Q: A lone tyrosine sits among the many charged residues of this mostly β-strand site on bacterial N-acetylglutamate synthase. What suits such a surface?

The target sequence is: MVHYDGKQFVAKENSENGEVSSATVFQYKQEGRILTGTYSGGEILTGTLIGLVDDQGHLRFRYNHVNVDYEIRGGECYSIPEQLADGRIRLHEKWKWNDDSRSEGTSIVEEILR

The starting antibody Fv is: VH: QVQLQESGPGLVKPSETLSLTCTVSGFSDGTNHIHWVRQAPGKGLEWLGVIDDDGIAEYNTPFTSRLTISVDTSKNQFSLKLSSVTAADTAVYYCARDLMVALEHWGQGTLVTVSS VL: EIVLTQSPDFQSVTPKEKVTITCRASQSLSPFFHWYQQKPDQSPKLLIKHISESVSGIPSRFSGSGSGTDFTLTINSLEAEDAATYYCQQSRDYPWTFGQGTKLEIK

A: Comparing mutants gives some answers, each judged against the reference, meaning the best design so far. All structures and binding effects here are inferred by computation, not measured. Numbering runs sequentially along each chain rather than by an antibody scheme, and the tyrosine is target Y78.

Q: What does light-chain F32->L do in CDR-L1?

A: The starting design has no reliable pose on the target, so the phenylalanine's partners are unknown. The substitution is expected to hurt. Leucine keeps the hydrophobic character without the aromatic ring, but this mutant cannot be placed either, leaving the cause open.

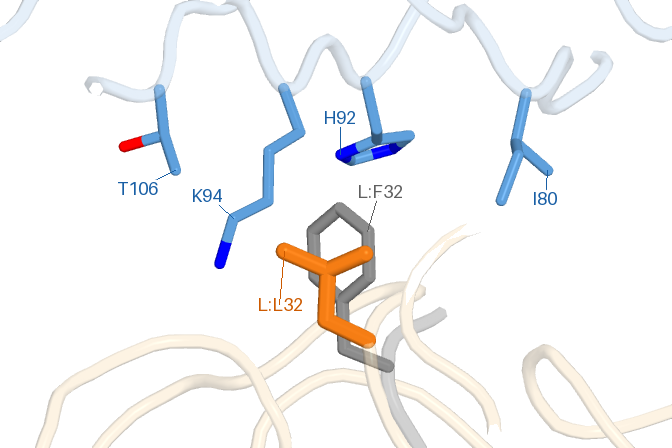
Light-chain F32->L is shown with the old side chain in gray, the new one in orange, and target I80, H92, K94 and T106 in blue. Each close-up shows one of several predicted models, with close polar atoms joined by dashes; only those that persist from model to model count as bonds in the text.

Q: And heavy-chain V101->R, in CDR-H3?

A: The valine's contacts are likewise uncertain. Predicted binding is reduced. A long, charged side chain may fit poorly in place of a small nonpolar one, though there is no dependable pose to confirm that.

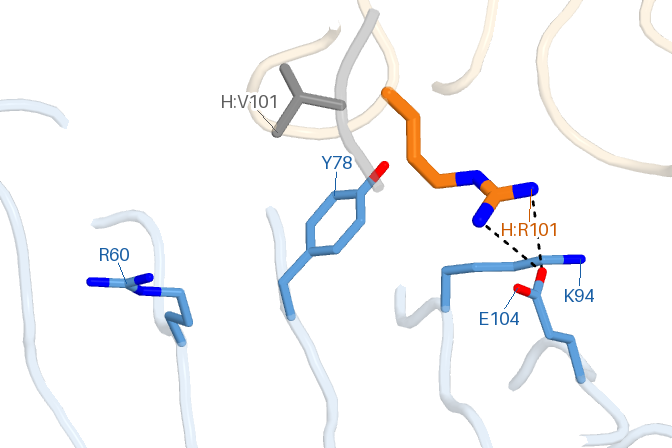
Heavy-chain V101->R appears with target R60, Y78, K94 and E104.

Q: What about light-chain E53->S, in CDR-L2?

A: No partners can be assigned to the glutamate in this reference. The mutant is predicted to bind more weakly. Serine gives up both reach and charge, and with the pose unsettled, either could matter.

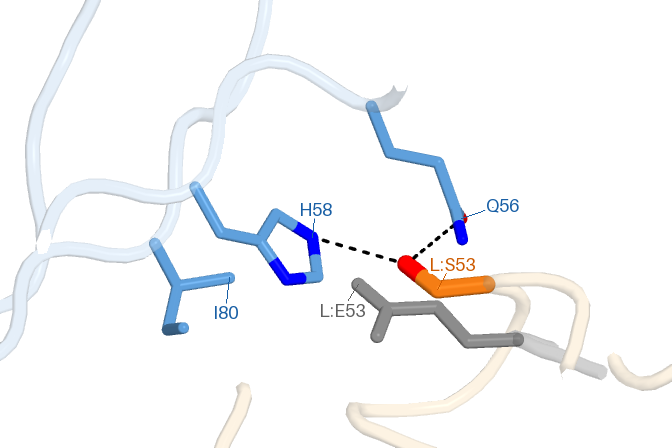
Light-chain E53->S is drawn beside target Q56, H58 and I80.

Q: How does heavy-chain V101->P fare?

A: Replacing this valine, whose contacts remain undefined, gives a predicted loss. No clear pose emerges. Proline restricts the backbone, but since arginine also fares worse, the loop may simply favor valine's size and shape.

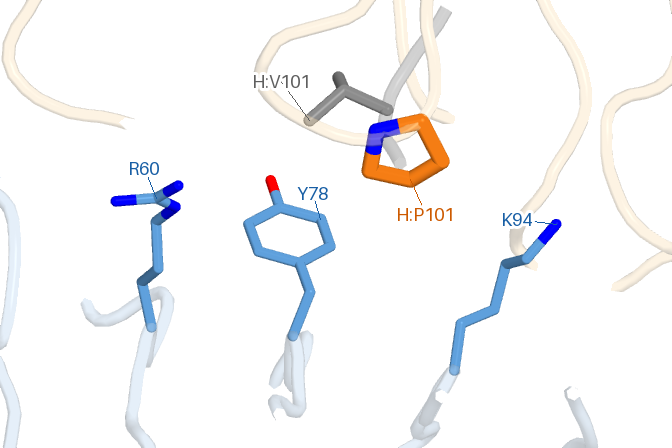
Heavy-chain V101->P is shown near target R60, Y78 and K94.

Q: What happens with light-chain E53->L?

A: The glutamate still has no known partner, and the substitution is expected to hurt. Leucine offers similar bulk without hydrogen bonding, which hints that polarity matters, although the mutant's placement is uncertain.

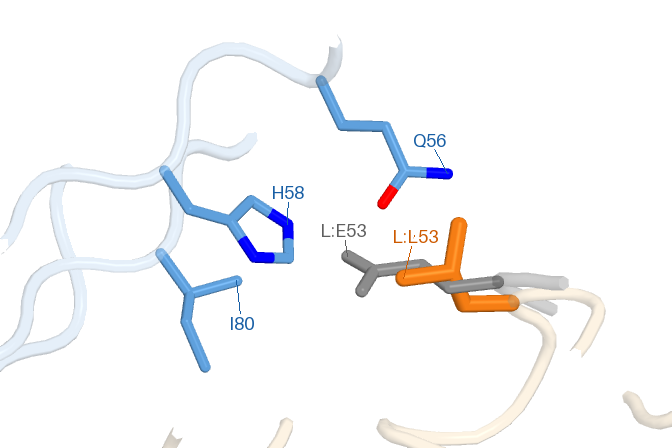
Light-chain E53->L appears with target Q56, H58 and I80.

Q: And heavy-chain H33->F, in CDR-H1?

A: What the histidine touches is unresolved. Predicted binding is essentially unchanged. Exchanging one ring for another does not settle the pose, and the starting design remains the reference.

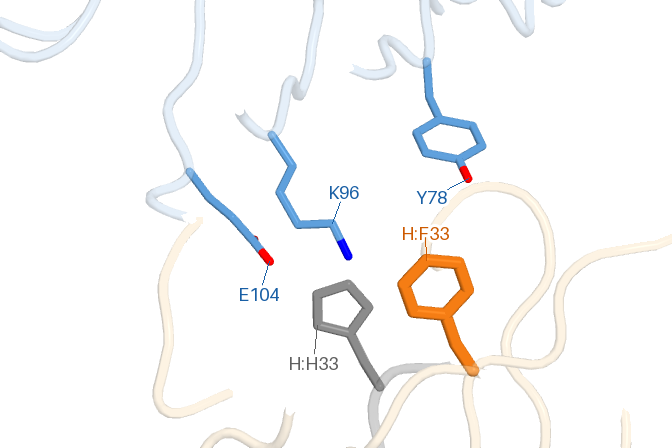
Heavy-chain H33->F is drawn with target Y78, K96 and E104.

Q: What does light-chain E53->T do?

A: It removes the same glutamate, again with no contacts to go on, and predicted binding is reduced. This mutant also lacks a trustworthy pose. Serine, leucine and threonine all lack the carboxylate, so that group may be what counts.

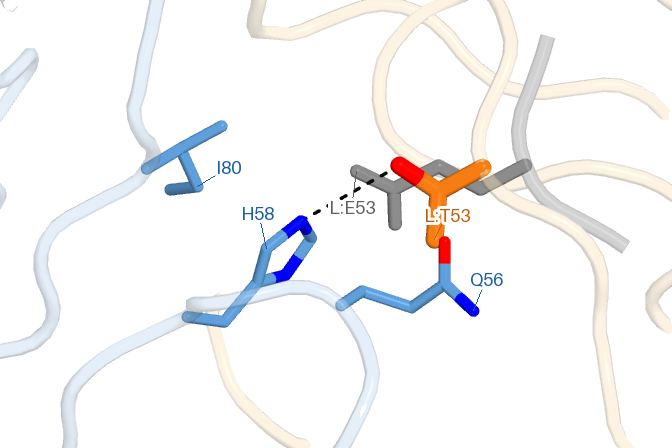
Light-chain E53->T is shown beside target Q56, H58 and I80.

Q: How about light-chain Y94->K, in CDR-L3?

A: This tyrosine has no assignable contacts. The mutant is predicted to bind more tightly and becomes the reference. It has a well-defined pose, in which light-chain K94 forms a salt bridge with target E104. That pairing probably outweighs repulsion from nearby target K96.

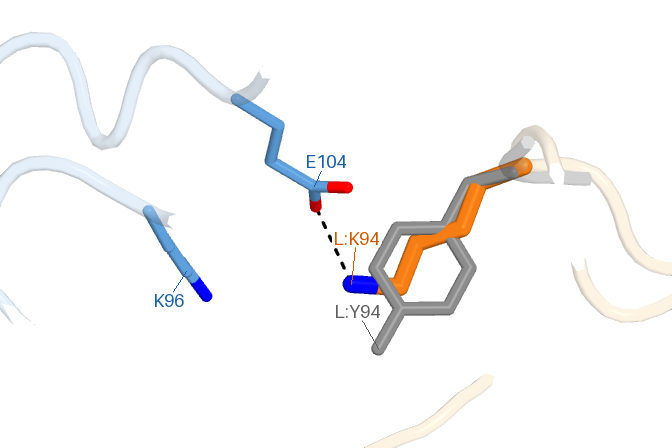
Light-chain Y94->K appears with target K96 and E104, with the old binder superimposed on the new pose.

Q: With that lysine in place, what does heavy-chain D98->Q do in CDR-H3?

A: The aspartate makes no consistent contact with the target. The result is a large predicted gain, and the substitution is carried forward. Glutamine only grazes target Y78, while the backbone hydrogen bond from light-chain S91 to target K94 is lost, so the contacts do not explain it. One possibility is that a neutral amide costs less to shield from water than an unpaired charge.

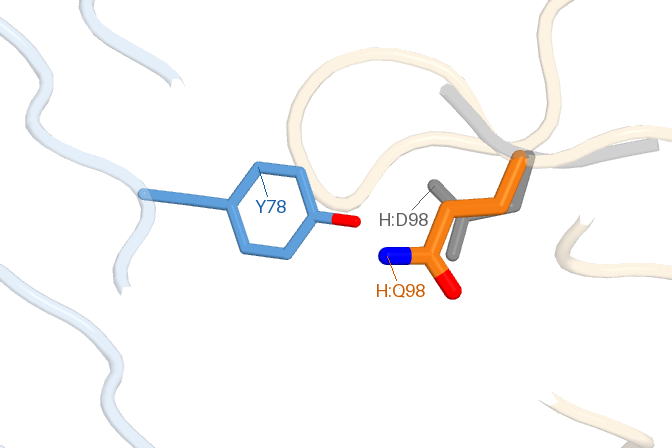
Heavy-chain D98->Q is drawn near target Y78.

Q: What about heavy-chain H33->K?

A: In the current reference, the histidine just brushes target E76 and Y78. Predicted binding is improved, making this mutant the new reference. Lysine forms a salt bridge with target E76 and rests against Y78, despite approaching target K96. Elsewhere, heavy-chain D29 pairs with target R60, and heavy-chain D52 pairs with target R102 while nearing the like-charged E76. Lysine's reach and positive charge likely supply what a ring does not, although phenylalanine was compared in a different background.

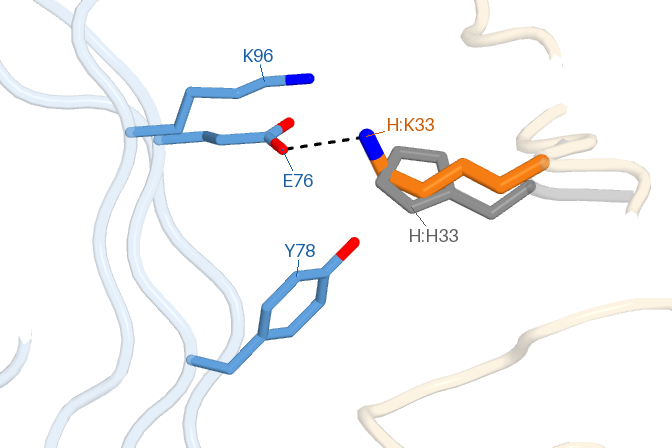
Heavy-chain H33->K is shown with target E76, Y78 and K96.

Q: And heavy-chain M100->T, in CDR-H3?

A: The methionine nestles against target H58, L59 and Y78. The substitution is expected to hurt badly, and the antibody can no longer be placed reliably. Short, polar threonine probably cannot cover the same patch.

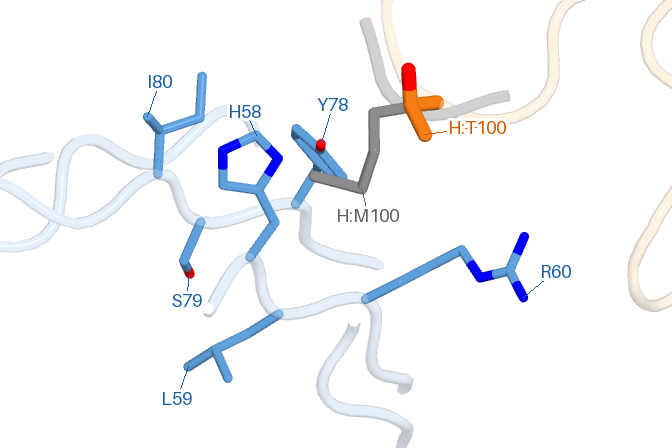
Heavy-chain M100->T appears with target H58, L59, R60, Y78, S79 and I80.

Q: Next door, what does heavy-chain L99->I do?

A: The leucine makes only glancing contact with target R60 and Y78. Predicted binding stays about the same, so the reference keeps leucine. Isoleucine has no persistent target contact, suggesting that this side chain contributes little directly.

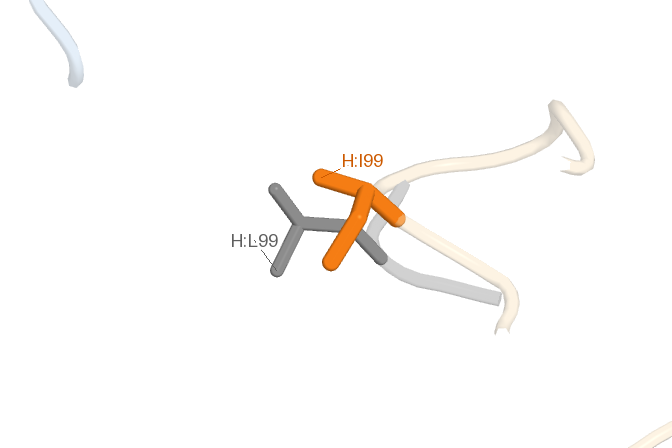
Heavy-chain L99->I is shown with no target residue close enough to draw.

Q: How does heavy-chain D54->Q fare in CDR-H2?

A: The aspartate forms a salt bridge with target R102. The mutant is predicted to bind about as well, and the reference stands. Glutamine only skims that arginine. Heavy-chain L99 now leans on target R60, and heavy-chain D52 is no longer close to target E76. Meanwhile, heavy-chain K33 loses its packing with target Y78, as does light-chain F32 with target H92. These changes may roughly cancel.

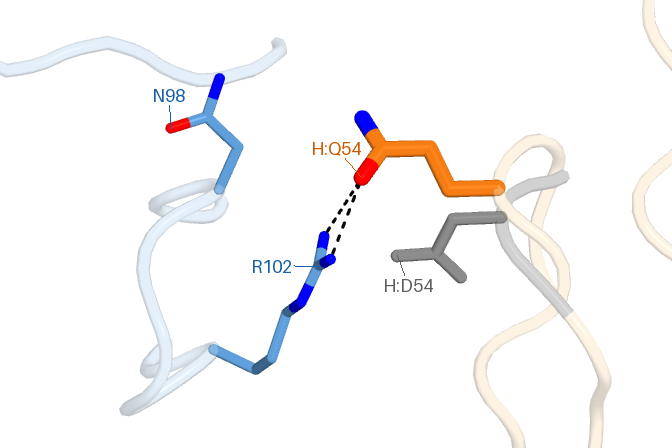
Heavy-chain D54->Q is drawn beside target N98 and R102.

Q: What happens with light-chain F32->M?

A: In this reference, the phenylalanine lies across target H92, E93, K94 and T106. Predicted binding is sharply reduced, with no credible pose left. Methionine is hydrophobic too, but its flexible chain presumably cannot reproduce a broad, flat ring.

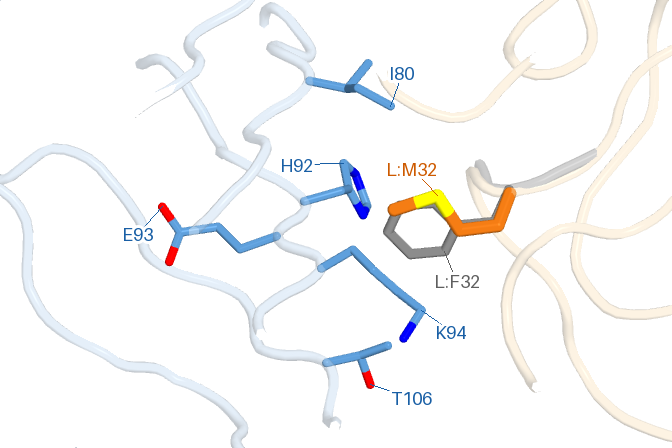
Light-chain F32->M is overlaid on the reference pose, with target I80, H92, E93, K94 and T106.

Q: And light-chain F32->D?

A: This replaces the same ring over target H92, E93, K94 and T106. It brings a large predicted loss, and the pose becomes uncertain. Aspartate is small and costly to bury, but since leucine and methionine also fall short, the missing aromatic surface is the likelier common cause.

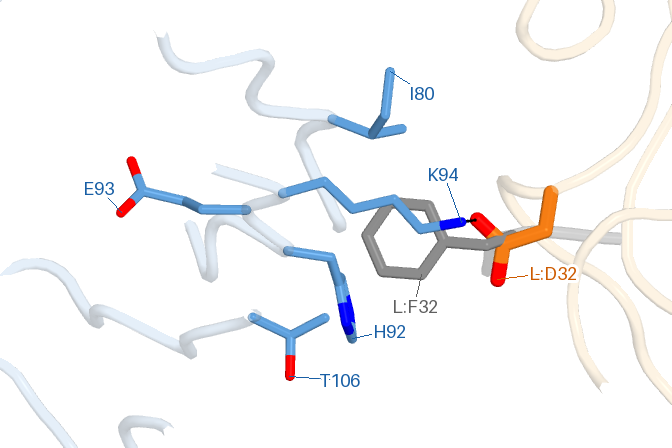
Light-chain F32->D appears with target I80, H92, E93, K94 and T106.

Q: What about heavy-chain M100->V?

A: The methionine's partners are again target H58, L59 and Y78. The mutant is predicted to bind far more weakly and has no dependable placement. Valine is nonpolar yet fares like threonine, so length and flexibility appear to matter beyond hydrophobicity. Both replacements are short and branch next to the backbone.

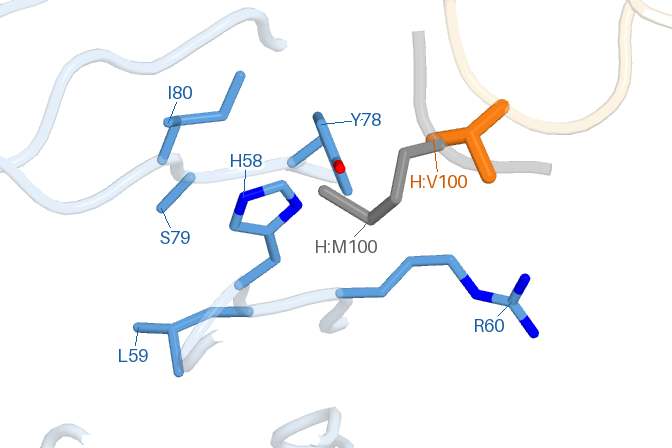
Heavy-chain M100->V is shown with target H58, L59, R60, Y78, S79 and I80.

Q: What does light-chain E53->M do?

A: Here the glutamate hydrogen-bonds to target Q56 and H58 and also presses against that histidine. The substitution is expected to hurt. Methionine touches both residues but makes neither hydrogen bond. Two neighboring bonds also disappear, from light-chain K49 to target Q56 and from light-chain H50 to target H58. Glutamate seems to support a polar network, which would fit the predicted losses with serine, leucine and threonine.

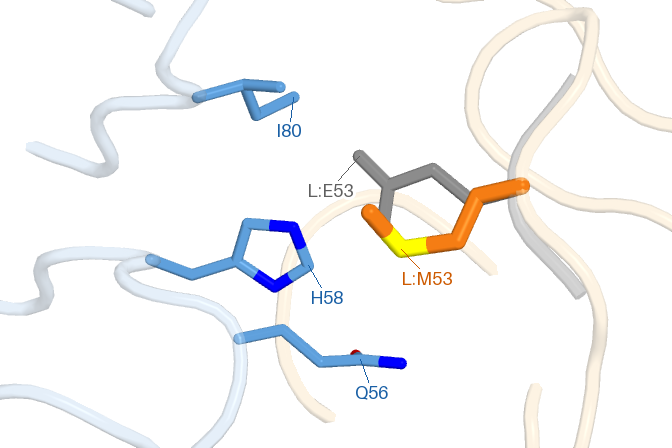
Light-chain E53->M is drawn with target Q56, H58 and I80.

Q: Which design ranks highest overall?

A: It is the one combining light-chain Y94->K, heavy-chain D98->Q and heavy-chain H33->K. Its predicted binding is greatly improved over the start, and its interface is modelled with confidence.

Its sequence is: VH: QVQLQESGPGLVKPSETLSLTCTVSGFSDGTNKIHWVRQAPGKGLEWLGVIDDDGIAEYNTPFTSRLTISVDTSKNQFSLKLSSVTAADTAVYYCARQLMVALEHWGQGTLVTVSS VL: EIVLTQSPDFQSVTPKEKVTITCRASQSLSPFFHWYQQKPDQSPKLLIKHISESVSGIPSRFSGSGSGTDFTLTINSLEAEDAATYYCQQSRDKPWTFGQGTKLEIK

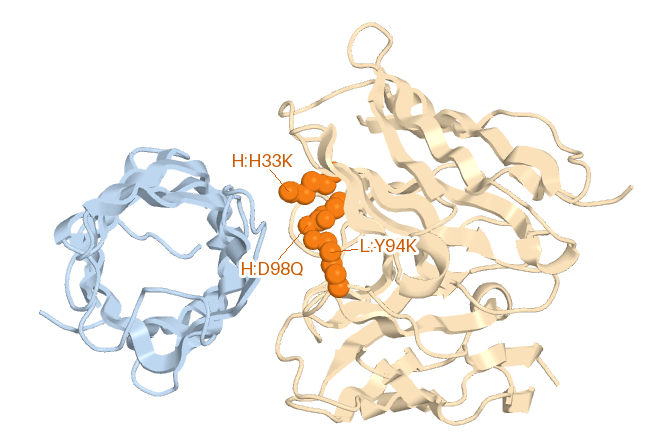
The whole complex shows the target in pale blue and the antibody in pale orange, with side chains that differ from the start as orange spheres.

Q: So what does this target want from a binder?

A: The predictions favor well-shaped packing on the strands. That means a long, flexible methionine at heavy-chain 100 against target H58, L59 and Y78, a compact valine at heavy-chain 101 on that same tyrosine, and an aromatic ring at light-chain 32 over target H92, E93, K94 and T106. Beside these, glutamate at light-chain 53 joins light-chain K49 and H50 in hydrogen bonding to the target's Q56 and H58 patch.

They also favor matching charges locally. Lysines at heavy-chain 33 and light-chain 94 meet target E76 and E104, respectively, while heavy-chain D29 pairs with target R60, heavy-chain D53 with target R62, and heavy-chain D52 with target K96 and R102. At heavy-chain 98, where aspartate finds no target partner, neutral glutamine is preferred. Heavy-chain 54 and 99 each tolerate the one substitution examined.

The changes to avoid, by these predictions, are short branched residues at heavy-chain 100, arginine or proline at heavy-chain 101, and loss of either the ring at light-chain 32 or the carboxylate at light-chain 53.